The binder covers a surface formed by a helix near the target's C-terminus, the loop leading into it, the end of the chain and a short stretch near the N-terminus. The target is a pyridoxamine 5'-phosphate oxidase putative domain-containing protein from Aquificota, and the binder is an 89-residue minibinder. All structures and outcomes here are computed rather than measured, so real binding may differ.

Target sequence: MLPKDVIDLMKNLGVFPVVIGTVDAQANQHITFITWIYPVNENTLRFAVSSKAKTSENIRETGKVAIQIFAPDKSLTCYGNAKEIISKIEGVPFDVSVFELKIDKVENSLFPGSTITGTIPFAHTGKILKMAELDEKVMSAVRGE

Starting binder: SPPRREFARAVPEYQELVKAEKIDGVLAAMSRGELEREVAKLDRLQAEAVVLYDRVVAEGGSGDEKILRQLELRLVLEVKMKVQKLLAQ

This is the structural model for those sequences.
Amino acid sequence: MLPKDVIDLMKNLGVFPVVIGTVDAQANQHITFITWIYPVNENTLRFAVSSKAKTSENIRETGKVAIQIFAPDKSLTCYGNAKEIISKIEGVPFDVSVFELKIDKVENSLFPGSTITGTIPFAHTGKILKMAELDEKVMSAVRGE
Amino acid sequence: SPPRREFARAVPEYQELVKAEKIDGVLAAMSRGELEREVAKLDRLQAEAVVLYDRVVAEGGSGDEKILRQLELRLVLEVKMKVQKLLAQ
């Protein structure tokens, strides 16, 4: 189950960089990076992805997801199955889908003698207001608001 | 400066209400006139959040400083969107 301190951190930061892994029906792996993710509770993550992304195609096909979370003193891999809950978010300039992951297993991959000291650093490089407006429109949908 | 002082006071207040999950109740109790004044305030906070972010970028600030300014802007937009939805009813 996701620890409470990780849940609180993800909610406080709003957008949160994670690595996401998926597979297609032929077991071809795909790994990428997403930021539009929200912890509904200790067993459930919701996240948004471009509708045309390989990640989205793989989830529709197999449902298999692994999400890697880095946070202070945490290296957690969340395994489970996801399904599409919104095919297209209204009011954003491109097709974005929302998925809900039911977590079956959380593994800690920290090895004794080392730790994670922070989150993945992330900043927008474009026009900040437009990027922040997009983030909030997407995250409002992800949260179910 | 007056915009900076307003920002420094107001943003932590919104942050606390959002964290405590009280923001929706507070906004729902506002009259239409109060909501209109709240949007005007949020427009000013939004402008100041952009100024503060642009300053960090121009001064070569750290990634952590940029992340903080992004969070503040996103919080202001989150609350503004909630107020705008209530005004649209």

Each variant is made from the template, the best design so far, and compared with it. The starting binder is the first template.

## Variant 1: Y53->Q

Y53->Q, when placed in the template, shifts predicted binding unfavorably. On binder helix 3, Y53 rests against target I128 and hydrogen-bonds to the backbone of target H124. The glutamine variant cannot be placed reliably on the target, so a need for the ring is only an inference. Y53 stays.

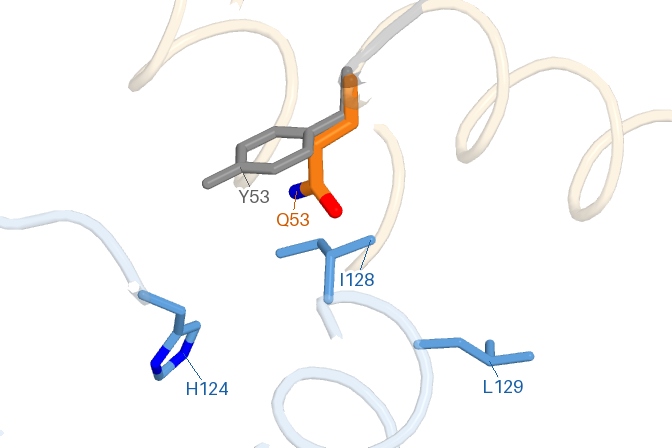
Y53->Q laid onto the template's pose, with the old side chain gray, the new one orange and target H124, I128 and L129 blue. Only one of the repeated predictions is pictured each time, with dashes for its possible hydrogen bonds; a bond that most other predictions lack is treated as absent in the text.

## Variant 2: E78->R

The edit is E78->R, and the result is a much tighter predicted binder. On binder helix 4, E78 forms a salt bridge with target R143 but lies near the acidic E136 and E145. Arginine pairs with target E145 and lies against E136 and R143. Matching the acids appears to outweigh the new like-charge approach to R143. The edit joins the template.

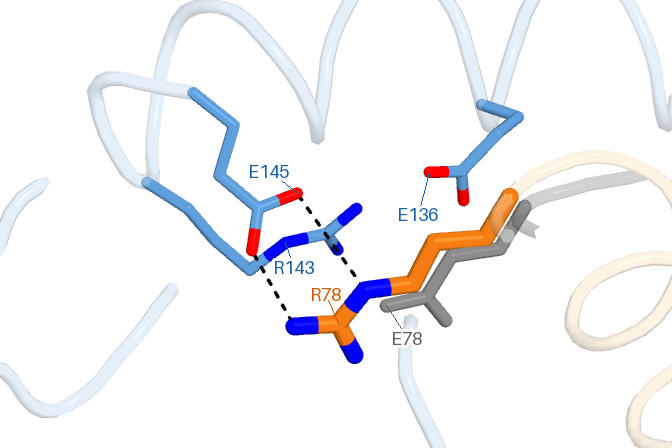
E78->R with target E136, R143 and E145.

## Variant 3: K66->Y/M81->E

K66->Y/M81->E sharply reduces modelled binding. Binder K66 has no stable partner, whereas tyrosine reaches target A123. Binder M81 lies against target E136 and K137, and glutamate gives up that packing while bringing negative charge close to E136. Repulsion is a plausible cause, though neither edit is tested alone. Neither is kept.

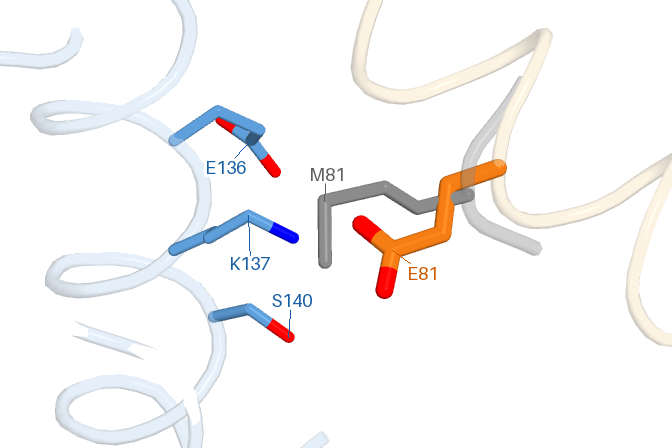
M81->E with target E136, K137 and S140.

## Variant 4: K82->T

For K82->T, the prediction is weakened binding. Binder K82 forms a salt bridge with target E145, which the short, neutral threonine cannot replace. Binder K85 also loses its hydrogen bond to the E145 backbone, suggesting that the lysine at 82 helps secure the end of the target chain. K82 stays.

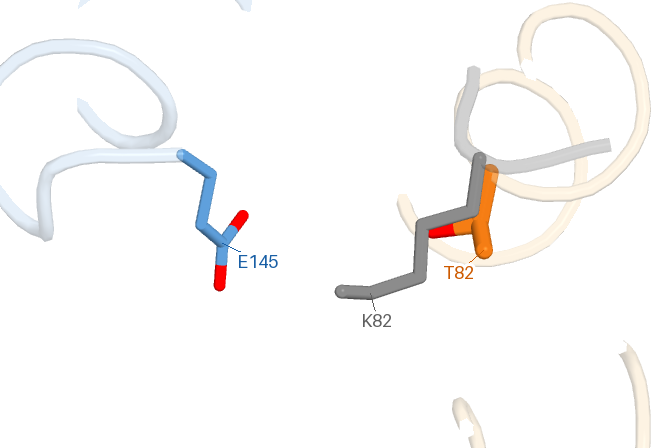
K82->T with target E145.

## Variant 5: L71->R/L77->I

Placing L71->R/L77->I in the template shifts predicted binding favorably. Binder R71 lies against target L13, as the leucine did. Binder I77 keeps target A132, E133 and E136 but no longer reaches L129. Elsewhere, binder Q70 gains a hydrogen bond to the target F122 backbone and binder R74 meets target E136, while binder K85 loses its bond to target E145. The gain cannot be assigned to either edit, and both are carried forward.

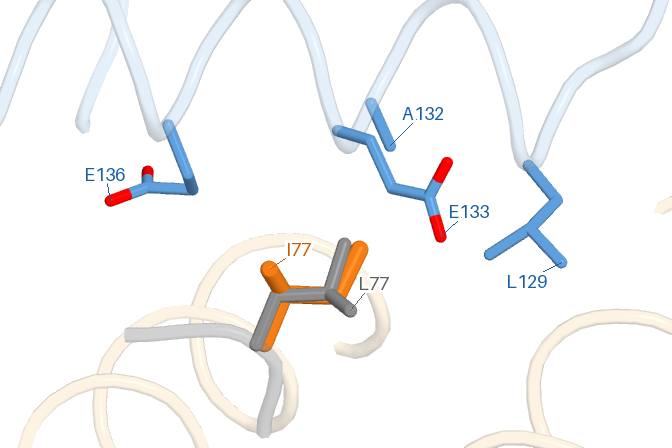
L77->I with target L129, A132, E133 and E136.

## Variant 6: I77->E

With I77->E, the binder is expected to hold more loosely than the template. Glutamate still contacts target A132 and E136 but sets its charge beside E133, where a nonpolar side chain probably fits better. Binder Y53 also loses its hydrogen bond to target H124. Among other shifts, binder E21 pairs with target K11 and binder D24 approaches the like-charged target E145. I77 stays.

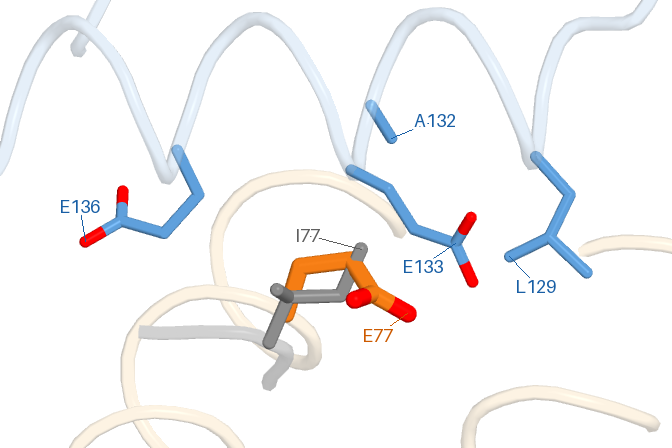
I77->E with target L129, A132, E133 and E136.

## Variant 7: Q70->L

What Q70->L does to predicted binding is reduce it greatly. Binder Q70 hydrogen-bonds to the backbone of target F122 and H124 and sits against A123 and I128. Leucine contacts target H124 and I128 but has no polar group to offer the loop backbone, which likely accounts for the drop. Losses elsewhere include the salt bridge from binder K82 to target E145. Q70 stays.

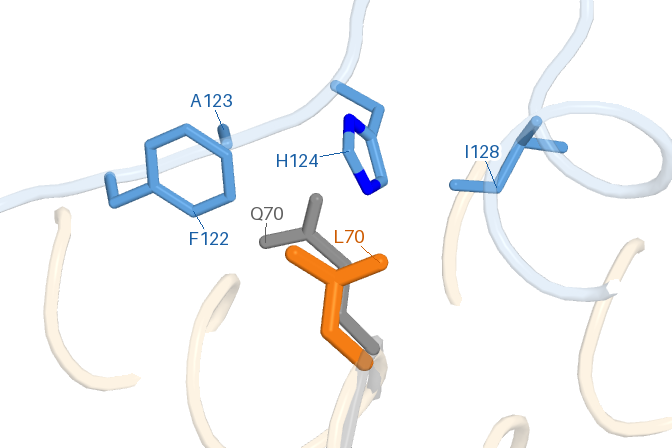
Q70->L with target F122, A123, H124 and I128.

## Variant 8: Y53->H

For Y53->H, the computed call is improved binding. Histidine keeps the contact with target I128 but lacks tyrosine's hydrogen bond to the H124 backbone. Taken with the glutamine variant, this suggests that a ring matters more here than that bond.

Binder K19, E21 and I67 gain contacts with target N12, K11 and P121, respectively. Binder Q15 and K66 lose target N12 and A123, and binder Q70 loses its bond to target F122. This mixed exchange does not single out a cause. H53 enters the template.

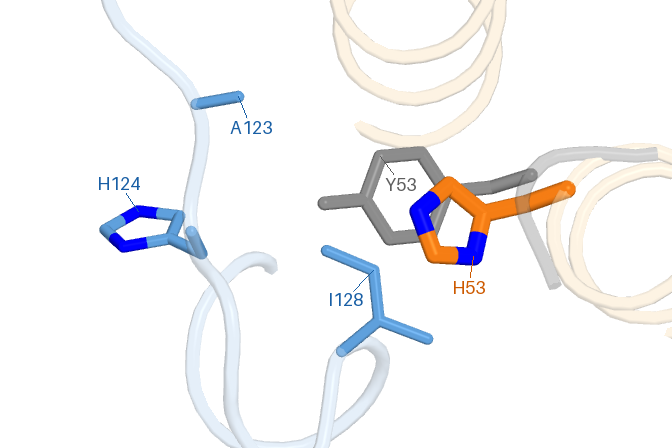
Y53->H with target A123, H124 and I128.

## Variant 9: L73->S/R74->Y

L73->S/R74->Y, once in the template, shifts modelled binding very unfavorably. Binder L73 covers target I128, L129 and A132, a nonpolar patch that serine only grazes. Binder Y74 adds hydrogen bonds to target H124 and D135 but removes a positive charge beside D135 and E136. Lost packing, lost charge or both could outweigh the new bonds. Both edits are dropped.

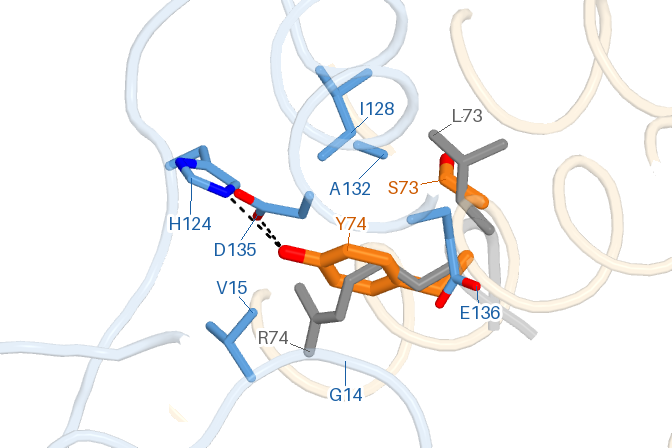
L73->S/R74->Y with target G14, V15, H124, I128, A132, D135 and E136.

## Variant 10: R71->S/K82->R

The edits are R71->S/K82->R, and they give a looser predicted binder. Binder S71 still touches target L13, and binder R82 preserves the salt bridge with target E145, so the local contacts explain little. Farther away, binder K19, E21 and I67 lose target N12, K11 and P121, respectively, which may contribute. The template is unchanged.

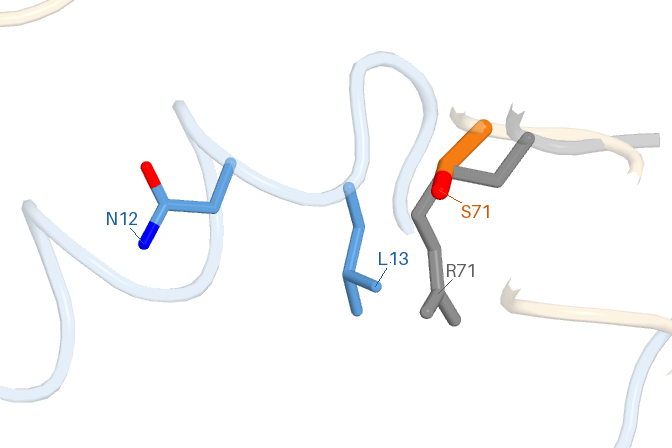
R71->S with target N12 and L13.

## Variant 11: D54->L

D54->L greatly reduces expected binding. Binder D54, on helix 3, only brushes target I128, and the leucine variant has no dependable placement on the target. So faint a contact does not explain so large a loss. D54 stays.

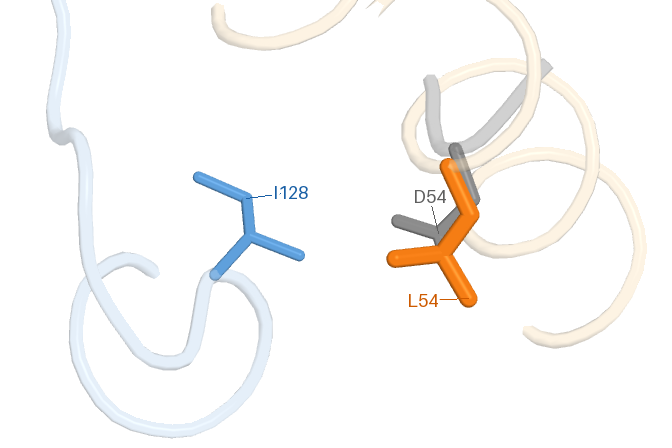
D54->L laid onto the template's pose, with target I128.

## Variant 12: Q70->K

For Q70->K, the prediction is much weaker binding. Lysine retains target I128 but loses the contacts with A123 and H124, including the backbone hydrogen bond. Binder K19, E21 and I67 again lose target N12, K11 and P121. A long polar side chain is apparently not enough, and the geometry of glutamine's amide may be what suits this loop. The edit is not kept.

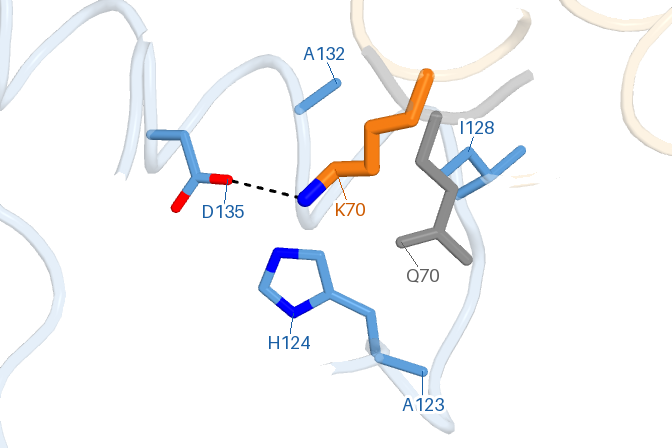
Q70->K with target A123, H124, I128, A132 and D135.

## Variant 13: L73->Y/R74->F

Placing L73->Y/R74->F in the template shifts predicted binding strongly for the worse. Binder Y73 keeps target I128 and A132 and hydrogen-bonds to H124, but loses L129. Binder F74 trades target V15 for G14 and presents an uncharged ring to D135 and E136. Binder I67 loses target P121 and F122, and binder Q70 loses target A123, so the rings may disturb the fit along the loop. Their separate effects are unknown, and neither is kept.

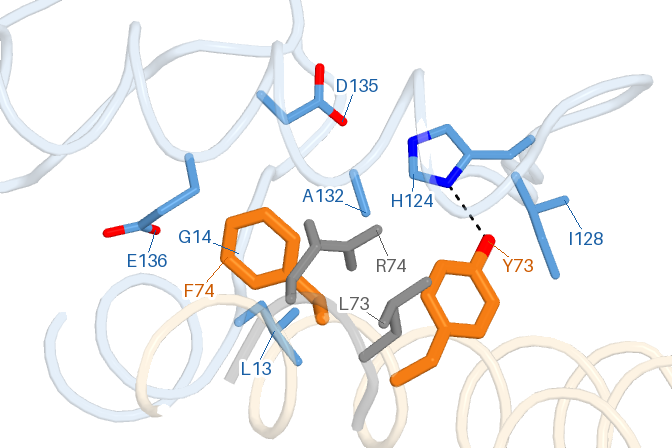
L73->Y/R74->F with target L13, G14, H124, I128, A132, D135 and E136.

## Variant 14: Q46->Y

With Q46->Y, the modelled binder is looser than the template. Binder Q46, on helix 3, rests on target L129, whereas tyrosine only skims L129 and E133. Binder L73 also loses target I128. The larger, stiffer side chain seems to fit poorly at this edge of the nonpolar patch. Q46 stays.

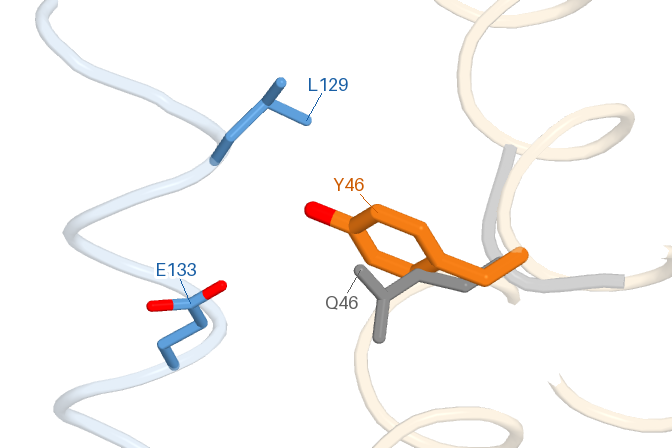
Q46->Y with target L129 and E133.

## Variant 15: K19->T

K19->T does essentially nothing to predicted binding. Binder K19, on helix 1, touches target N12, and threonine keeps that contact while adding a hydrogen bond. Such a bond may earn little if it merely replaces one made with water. The template keeps K19.

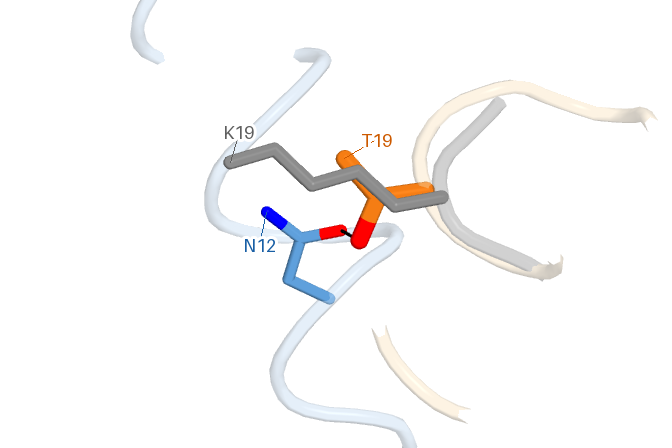
K19->T with target N12.

## Variant 16: K19->Q/R78->W

For K19->Q/R78->W, the computed call is weakened binding. Binder Q19 still meets target N12. Binder W78 lies across target E136, R143 and E145, with a hydrogen bond to E145 replacing the salt bridge, and binder K85 loses its bond to the E145 backbone. Losing the charge at 78 is a reasonable explanation, but the paired edit leaves it unproven. Neither is carried forward.

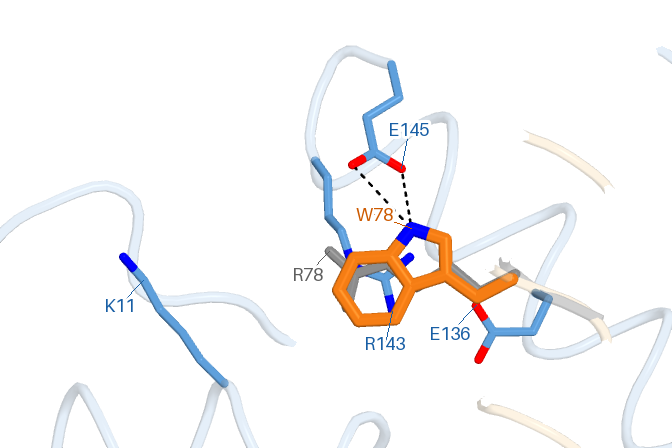
R78->W with target K11, E136, R143 and E145.

## Variant 17: K19->H/Q70->H

K19->H/Q70->H, when placed in the template, shifts expected binding very unfavorably. Binder H19 hydrogen-bonds to target N12. Binder H70 contacts target F122, H124 and I128 and hydrogen-bonds to H124, but glutamine's bond to the backbone is gone. Binder I67 and K85 also lose target F122 and E145. The result agrees with the other edits at 70, although H19 may contribute. Both edits are dropped.

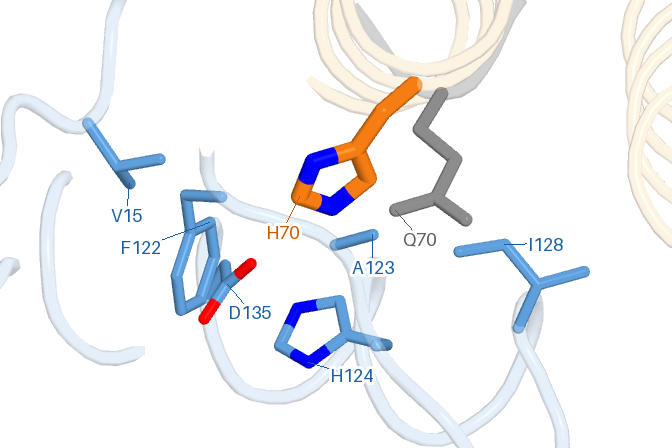
Q70->H with target V15, F122, A123, H124, I128 and D135.

## Variant 18: Q46->Y/K82->H

The edits are Q46->Y/K82->H, and the binder is predicted to be looser. Binder Y46 again makes only glancing contact with target L129 and E133, and binder H82 has no lasting partner. The salt bridges from binder positions 78 and 82 to target E145 disappear, and binder L73 loses target I128 and A132. Either edit could be costly, given the earlier single edits at these positions. Neither is kept.

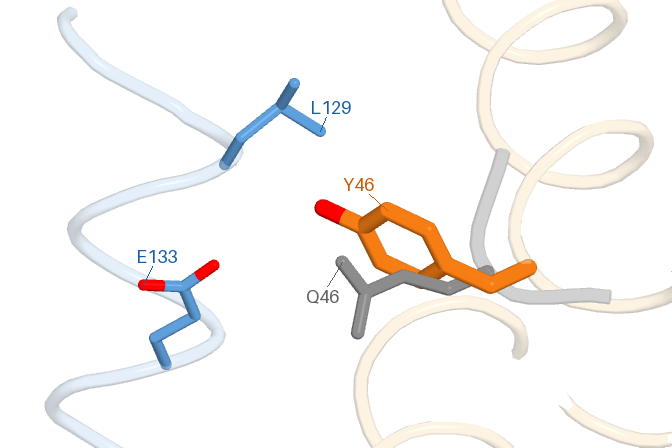
Q46->Y with target L129 and E133.

## Variant 19: R78->D

What R78->D does to modelled binding is reduce it severely. Binder R78 pairs with target E145 and lies against E136 and R143, while the aspartate variant cannot be positioned with confidence. Repulsion from the target's acids is therefore an inference, though it fits the poor showing of glutamate here. R78 stays.

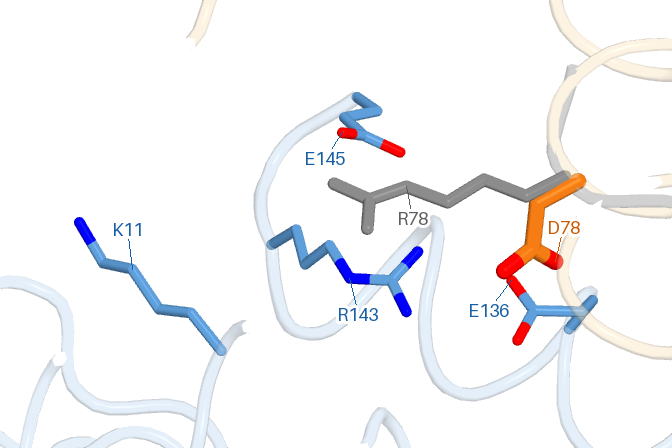
R78->D laid onto the template's pose, with target K11, E136, R143 and E145.

## The best design and what the target wants

The best design is variant 8, which carries Y53->H/L71->R/L77->I/E78->R. It is predicted to bind far better than the starting binder, and its interface is modelled with confidence.

Final binder: SPPRREFARAVPEYQELVKAEKIDGVLAAMSRGELEREVAKLDRLQAEAVVLHDRVVAEGGSGDEKILRQRELRLVIRVKMKVQKLLAQ

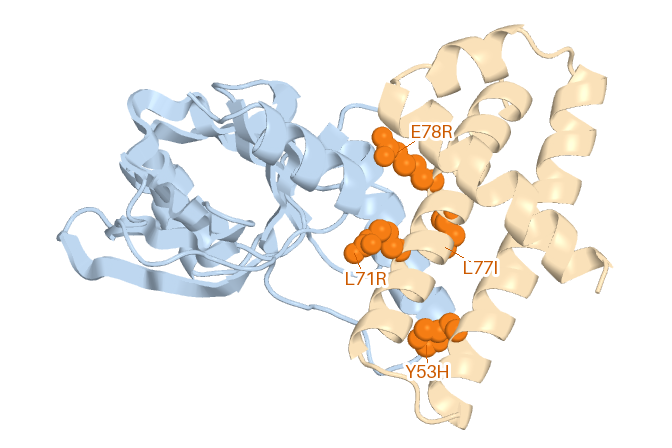
The final complex, with the target pale blue, the binder pale orange and the side chains that differ from the start as orange spheres.

The predictions favor an interface carried by binder helix 4, with chemistry that changes along its length. At the target loop, they favor binder I67 against target P121 and F122, and especially glutamine at 70, bonded to the target H124 backbone. Along the target helix, they favor aliphatic side chains at binder positions 73 and 77. The best design also has R71 on target L13, R74 beside target D135 and E136, and M81 on target E136 and K137, though positions 71, 73, 74 and 81 are tested only in paired edits. Near target E145, long, positive side chains are favored, namely arginine at 78 and lysine at 82.

On binder helix 3, the predictions favor a ring at 53 against target I128, with histidine ahead of tyrosine, along with Q46 and, for unclear reasons, D54. Binder position 19 tolerates threonine. They disfavor acids facing target E133, E136 and E145, leucine or lysine at 70, and the paired replacements of L73 and R74 that put a ring at 74. An added hydrogen bond is not in itself a sign of better predicted binding.